# Designing an antibody Fv against a LytTR-type protein

The target is an HTH LytTR-type domain-containing protein from Paenibacillus.

Target sequence: MDIPVVDLKTGTPKVIQSKHVIFFESKEGDTIIHTRTAEYRPAYALRDFAPILLPEGFETLEKSNLTNMTEVMDYDSSSKKAFFDKSRKGKHVNVSRRNKEKLEGI

Starting Fv, with VH and VL each numbered sequentially: VH: EVQLVQSGAEVKKPGESLKISCKGSGYTFTDYNIGWVRQMPGKGLEWMGIIDPSDSETRYSPSFQGQVTISADKSITTAYLQWSSLKASDTAMYYCARLSNTLSFAYWGQGTLVTVSS VL: DIVMTQTPLSSPVTLGQPASISCRSSQSLLSIIGVDFLSWLQQRPGQPPRLLIYDASKRASGVPDRFSGSGAGTDFTLKISRVEAEDVGVYYCMQSLDGTYTFGGGTKVEIK

Computed backbone of the complex, before any changes:
Amino acid sequence: MDIPVVDLKTGTPKVIQSKHVIFFESKEGDTIIHTRTAEYRPAYALRDFAPILLPEGFETLEKSNLTNMTEVMDYDSSSKKAFFDKSRKGKHVNVSRRNKEKLEGI
Amino acid sequence: EVQLVQSGAEVKKPGESLKISCKGSGYTFTDYNIGWVRQMPGKGLEWMGIIDPSDSETRYSPSFQGQVTISADKSITTAYLQWSSLKASDTAMYYCARLSNTLSFAYWGQGTLVTVSS
Amino acid sequence: DIVMTQTPLSSPVTLGQPASISCRSSQSLLSIIGVDFLSWLQQRPGQPPRLLIYDASKRASGVPDRFSGSGAGTDFTLKISRVEAEDVGVYYCMQSLDGTYTFGGGTKVEIK
Repeated sequence: MDIPVVDLKTGTPKVIQSKHVIFFESKEGDTIIHTRTAEYRPAYALRDFAPILLPEGFETLEKSNLTNMTEVMDYDSSSKKAFFDKSRKGKHVNVSRRNKEKLEGI
Repeated sequence: EVQLVQSGAEVKKPGESLKISCKGSGYTFTDYNIGWVRQMPGKGLEWMGIIDPSDSETRYSPSFQGQVTISADKSITTAYLQWSSLKASDTAMYYCARLSNTLSFAYWGQGTLVTVSS
Repeated sequence: DIVMTQTPLSSPVTLGQPASISCRSSQSLLSIIGVDFLSWLQQRPGQPPRLLIYDASKRASGVPDRFSGSGAGTDFTLKISRVEAEDVGVYYCMQSLDGTYTFGGGTKVEIK
């Protein structure tokens, strides 16, 4: 789906595709949308996206995120972090204890 | 708490160089752009430029392009504004401000007064 | 270049009475995502600027509800419903539509 956003690096409005989103997070009370290469502020609140994106394979792995499970590439059980690359040096989300089962087979 | 702490007031002569600083704390420094704003005595606010501290990419207002250099050292969470050769017309208060995700300046430094006179 | 024009230049106001400040942009600030990128700042004497309003009408954290922003496109208004002594200062609008940031010339609010 098309998501109206602000590119946080350039300070300019854009439209992005939900299939390129790897996760949403809450930071300082604001919703931040992550792709592999960029960060965006949505035009709308995270609560408006969650019910639409769950059928696209998004999951809550911790209270403050909405994660595209098709984009998760690695899970470090010792740090409890899910990564979107194999290097463990890139973007990541925290995984709560009750959600760790969602990462089985990764 | 988010804080921006600027370097102290400067008294300079025309032709001298100057580098003033803005140290950010209480947040992840590389996550937010830092802008610089000039206020000449008795005048309004003027945006000078902005920097992304994560990669030092900068953008300047056309009025300030080539007049100043904006930089950052992310290892000490500090942004800088720099002149190679000061003019008397550079006498002003200079503010740094952090750009919020709403594209507004929600956090401001205390200001650095620069006085340039012979 | 987006030009921001504020009126009035000075607004002397009796304590407890309303104040109204106008800001006009040379082009629409309504973005392709449906947000008007217009903010209002307050600068009290001897202090740095303080954010009051973002997205034309949304109050920043800690800003009293006597401050309100309205308008869209090219015409915007900041209202103070009941002016208090601490509201003395200069008020600026700012556009942030296109990765540039342009301030209005300022409006001085003072107690008469």

All structures and binding outcomes here are computed predictions, and experiments might show something different.

## 1. VH T102E

VH Thr102, in CDR-H3, grazes target Arg41. With T102E introduced, predicted affinity falls. The variant has no reliable modelled pose, so the cause is unclear, but a nearby opposite charge evidently does not guarantee a gain.

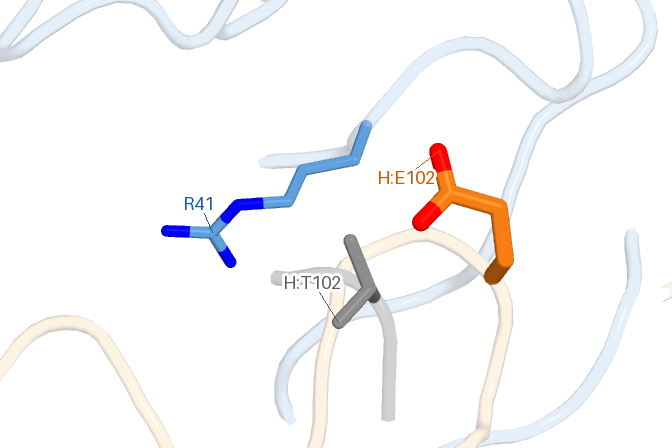
VH T102E beside target Arg41, with the old side chain gray, the new one orange and the target blue. These views use one predicted model apiece and draw its polar contacts as dashes; the description keeps to bonds found in a majority of the models.

## 2. VL L97S

VL Leu97, in CDR-L3, lightly touches target Gly11 and Pro13. The binder with L97S roughly matches the working design in predicted binding, and the edit is not kept. Serine still brushes Pro13, while gains and losses elsewhere may cancel out.

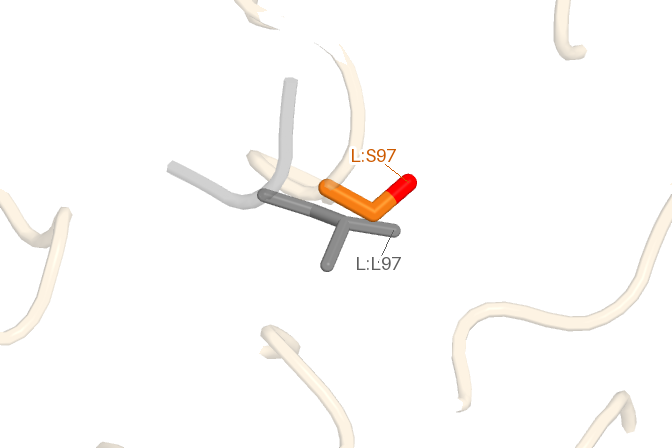
VL L97S, with no target residue close enough to draw.

## 3. VH N101R

VH Asn101, in CDR-H3, rests against target Leu8 and Arg41. Our model suggests that N101R hinders recognition of the target. No dependable pose emerges; the long, positive arginine may fit poorly so near Arg41.

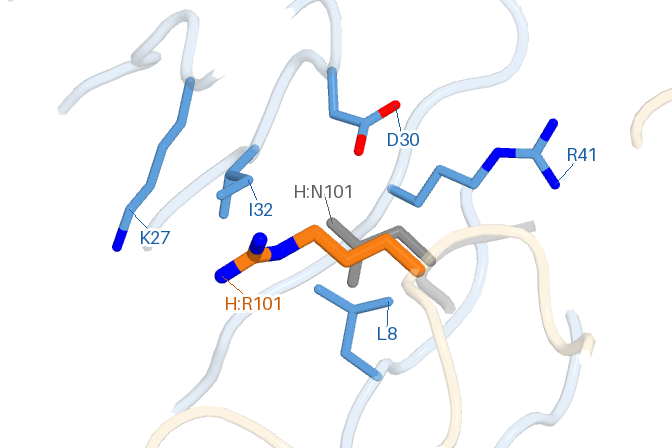
VH N101R among target Leu8, Lys27, Asp30, Ile32 and Arg41.

## 4. VH Y107R/VL D55A

VH Tyr107 has no steady target contact, while VL Asp55, in CDR-L2, forms a salt bridge with target Arg41. With both edits introduced, computed affinity drops. The pose becomes uncertain. Removing the bridging carboxylate is a plausible cause, but neither edit is tested alone.

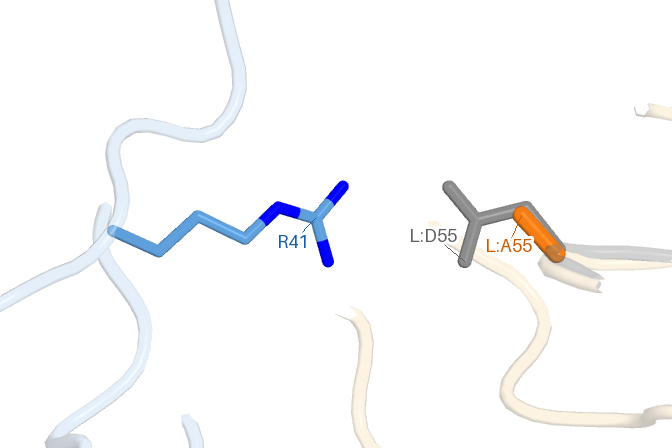
VL D55A near target Arg41, with the variant laid onto the earlier design's pose.

## 5. VH L103Y

VH Leu103, in CDR-H3, sits against target Val6 and Gly11. The binder with L103Y is predicted to underperform the working design. It cannot be placed with confidence, perhaps because the larger ring crowds the target's strands.

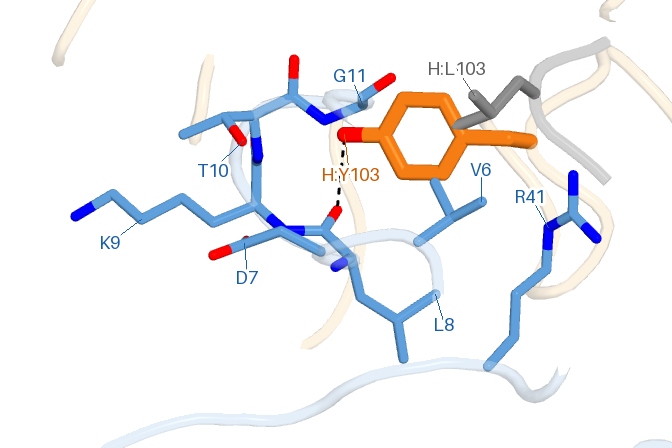
VH L103Y with target Val6 through Gly11 and Arg41.

## 6. VL Y101P

VL Tyr101, in CDR-L3, just reaches target Gly11. Our model suggests that Y101P impairs recognition. There is no trustworthy pose to inspect, but proline restricts the backbone and could distort the loop.

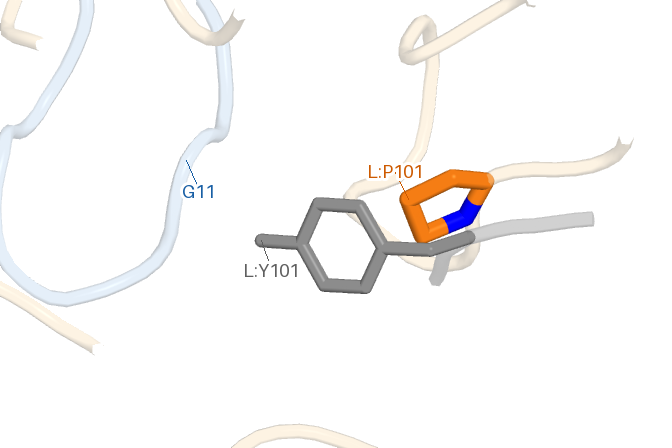
VL Y101P beside target Gly11.

## 7. VL F37Y

VL Phe37, in CDR-L1, lies against target Val6. With F37Y introduced, predicted affinity rises, and this variant becomes the working design. Tyrosine keeps the Val6 contact and adds a hydrogen bond to target Arg41. That bond may help, as may shifts elsewhere: VH Asp52 now nestles against target Lys9, although VH Leu103 loses its hold on Val6.

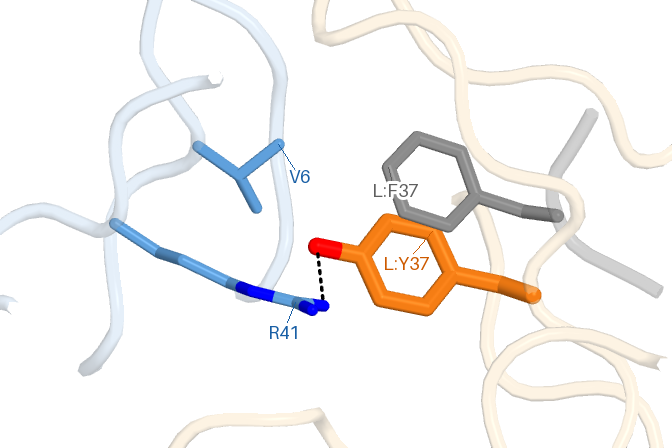
VL F37Y with target Val6 and Arg41.

## 8. VL G34N/S96N

Neither VL Gly34, in CDR-L1, nor VL Ser96, in CDR-L3, steadily contacts the target. The binder with G34N/S96N is predicted to outbind the working design, and both edits are carried forward. The asparagines make no steady contact either, but VH Tyr32 settles against target Lys27 and Glu28, and VH Asn101 hydrogen-bonds to the Lys27 backbone. The effect is probably indirect and cannot be assigned to either edit.

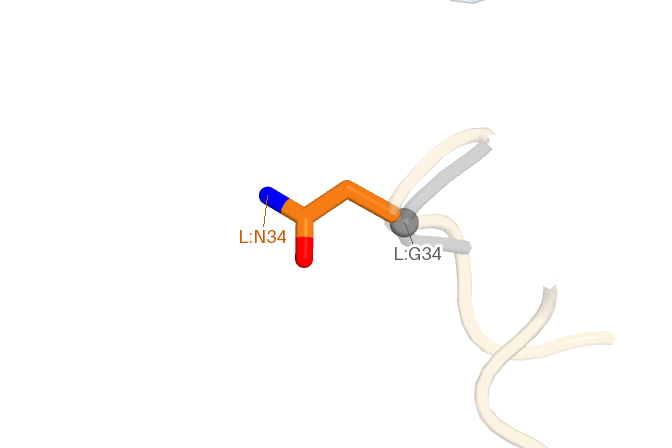
VL G34N, with no target residue within drawing range.

## 9. VH N101R

VH Asn101 now touches target Asp30 and Ile32, besides bonding to the Lys27 backbone. Our model suggests that N101R severely hinders recognition here. Again no reliable pose results. Two losses in different settings suggest that arginine is too large for this site, despite the nearby aspartate.

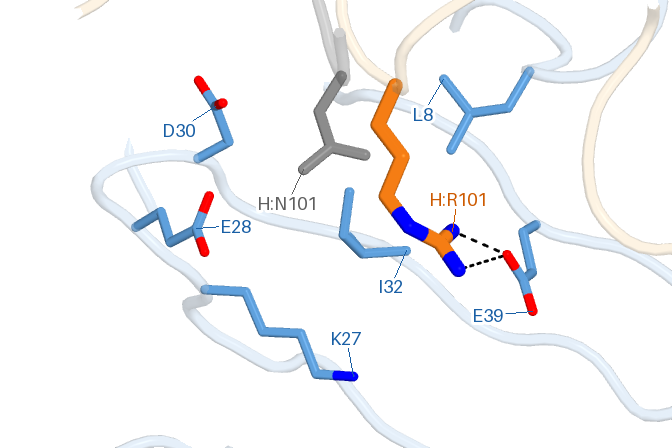
VH N101R among target Leu8, Lys27, Glu28, Asp30, Ile32 and Glu39.

## 10. VH N33L/VL I32L

VH Asn33, in CDR-H1, hydrogen-bonds to the backbone of target Lys9, and VL Ile32, in CDR-L1, leans on target Pro4 and Pro13. With both leucines introduced, predicted affinity falls sharply. The binding geometry is unresolved. A leucine side chain cannot form that hydrogen bond, though altered branching at VL 32 may also matter.

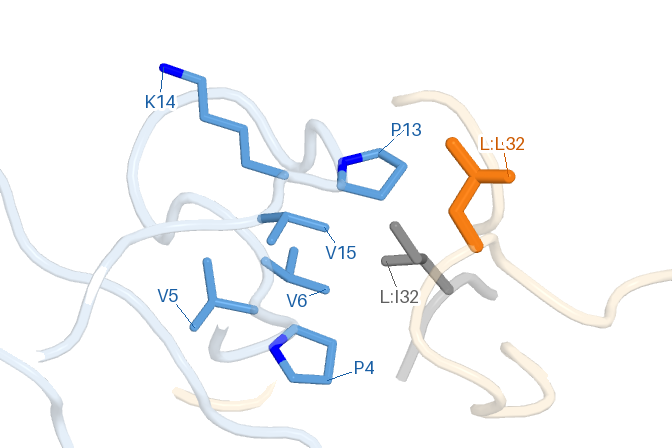
VL I32L with target Pro4 through Val6 and Pro13 through Val15.

## 11. VH S54G

VH Ser54, in CDR-H2, has no lasting target contact. The binder with S54G is expected to bind about as well as the working design, which stays unchanged. Glycine has no steady contact either, suggesting that this side chain contributes little.

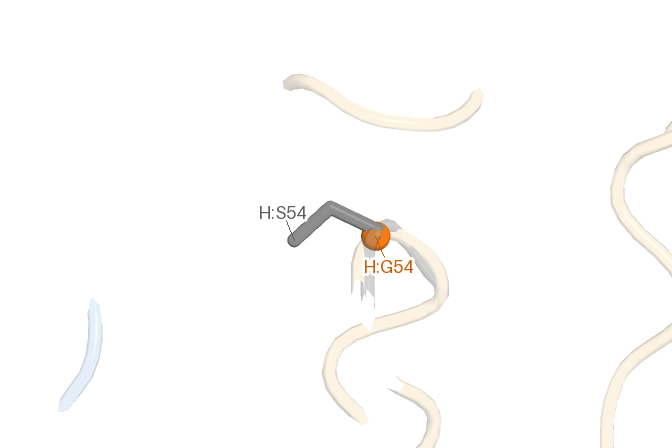
VH S54G, with no target residue near enough to show.

## 12. VL I32M/D98T

VL Ile32 contacts target Pro4 and Pro13, while VL Asp98, in CDR-L3, shares a backbone-to-backbone hydrogen bond with target Gly11. Our model suggests that I32M/D98T weakens recognition. Methionine keeps Pro13 but trades Pro4 for target Lys14, and threonine has no steady contact. Either the shifted packing or the lost bond could be responsible.

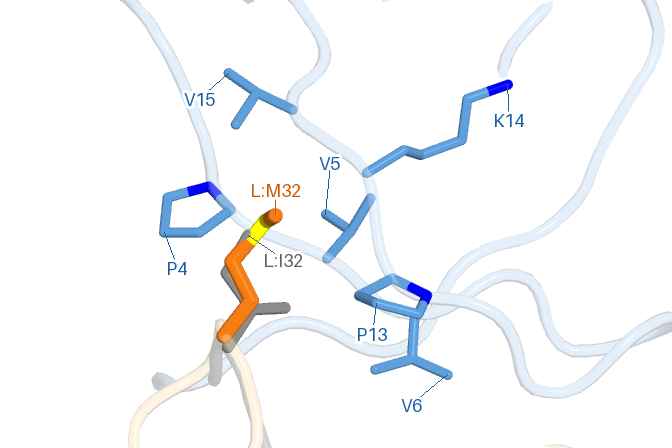
VL I32M with target Pro4 through Val6 and Pro13 through Val15.

## 13. VH Y32H/VL D55Y

VH Tyr32, in CDR-H1, lies against target Lys27 and Glu28, and VL Asp55 pairs with target Arg41. With these edits introduced, computed affinity drops steeply. No convincing pose is found. Both variants that replace VL Asp55 fare worse, hinting that its salt bridge matters, but each carries another edit.

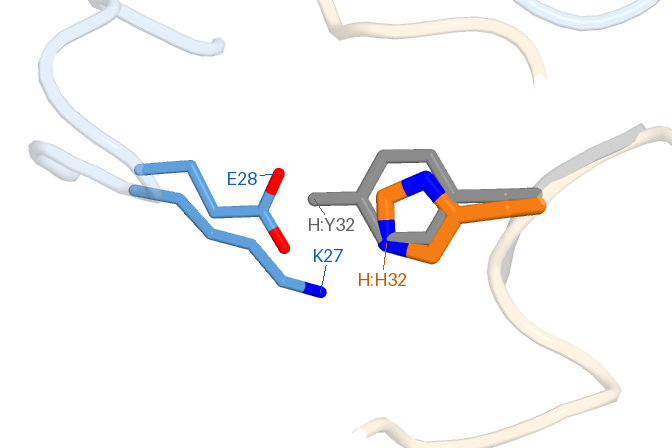
VH Y32H near target Lys27 and Glu28, with the variant laid onto the earlier design's pose.

## 14. VL Y37M

VL Tyr37 touches target Val6 and hydrogen-bonds to target Arg41. The binder with Y37M is predicted to outbind the working design by a wide margin, and replaces it. Methionine only skims Arg41, while VH Leu103 regains Val6. Tyrosine's hydrogen bond is therefore dispensable. A flexible side chain may let neighbours settle better than either ring does, though the contacts do not fully explain so large a gain.

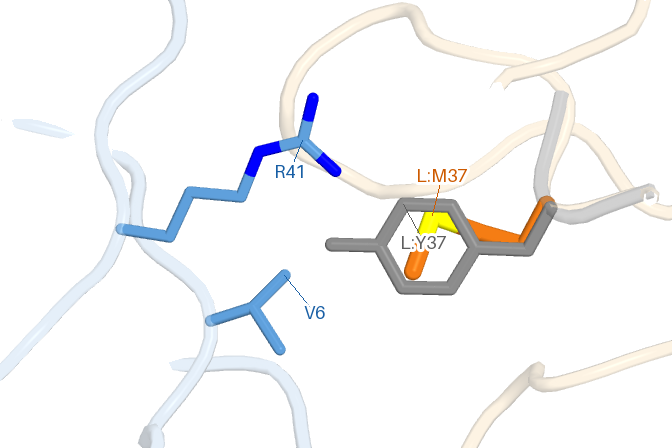
VL Y37M with target Val6 and Arg41.

## 15. VH R59G/L103I

VH Arg59, in CDR-H2, hydrogen-bonds to the backbone of target Lys9 and rests on target Thr10; VH Leu103 covers target Val6 and Leu8. Our model suggests that R59G/L103I greatly hinders recognition. Isoleucine keeps leucine's partners, but glycine loses arginine's, and the salt bridges from VH Asp55 and Glu57 to Lys9 disappear. This suggests a disturbed CDR-H2, although the edits are not tested separately.

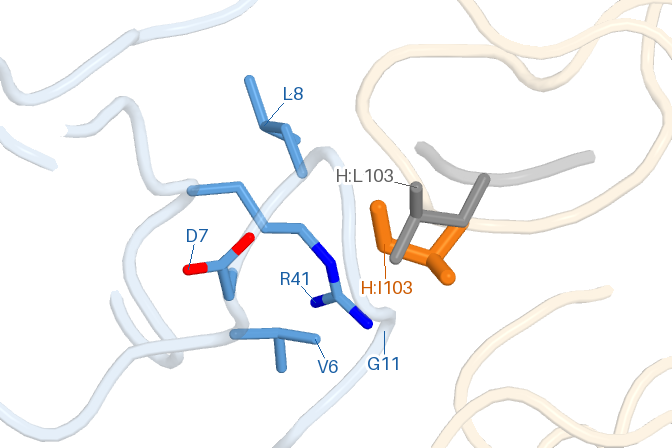
VH L103I with target Val6, Asp7, Leu8, Gly11 and Arg41.

## What the predictions favor

The best design is variant 14, which carries VL G34N/F37M/S96N relative to the start and is predicted to bind far better.

Final sequence: VH: EVQLVQSGAEVKKPGESLKISCKGSGYTFTDYNIGWVRQMPGKGLEWMGIIDPSDSETRYSPSFQGQVTISADKSITTAYLQWSSLKASDTAMYYCARLSNTLSFAYWGQGTLVTVSS VL: DIVMTQTPLSSPVTLGQPASISCRSSQSLLSIINVDMLSWLQQRPGQPPRLLIYDASKRASGVPDRFSGSGAGTDFTLKISRVEAEDVGVYYCMQNLDGTYTFGGGTKVEIK

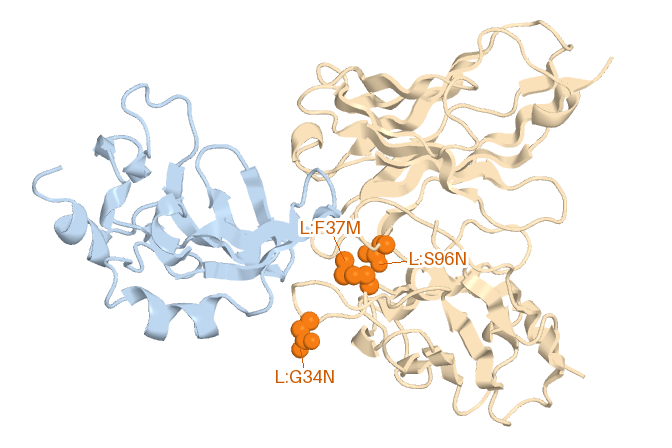
The final complex, with the target pale blue, the binder pale orange and side chains that differ from the start as orange spheres.

The predictions favor complementary charges around the target's exposed side chains. Acidic VH Asp52, Asp55 and Glu57 surround target Lys9, whose backbone bonds to VH Asn33 and Arg59. VH Asp31 pairs with target Lys27, VH Arg98 with target Glu28, and VL Asp55 with target Arg41. Many of these roles are inferred from the structure alone.

Aliphatic side chains suit the hydrophobic strands: VH Leu103 on target Val6 and Leu8, and VL Ile32 and Ile33 across target Pro4 to Val6 and Pro13. The predictions also favor aromatic VH Tyr32, compact polar residues at VH 101 and 102, methionine over either ring tried at VL 37, and asparagines together at VL 34 and 96.

They disfavor arginine at VH 101, glutamate at VH 102, tyrosine at VH 103 and proline at VL 101. Less certainly, since those edits come in pairs, they warn against removing the polar partners of target Lys9 and the salt bridge to target Arg41.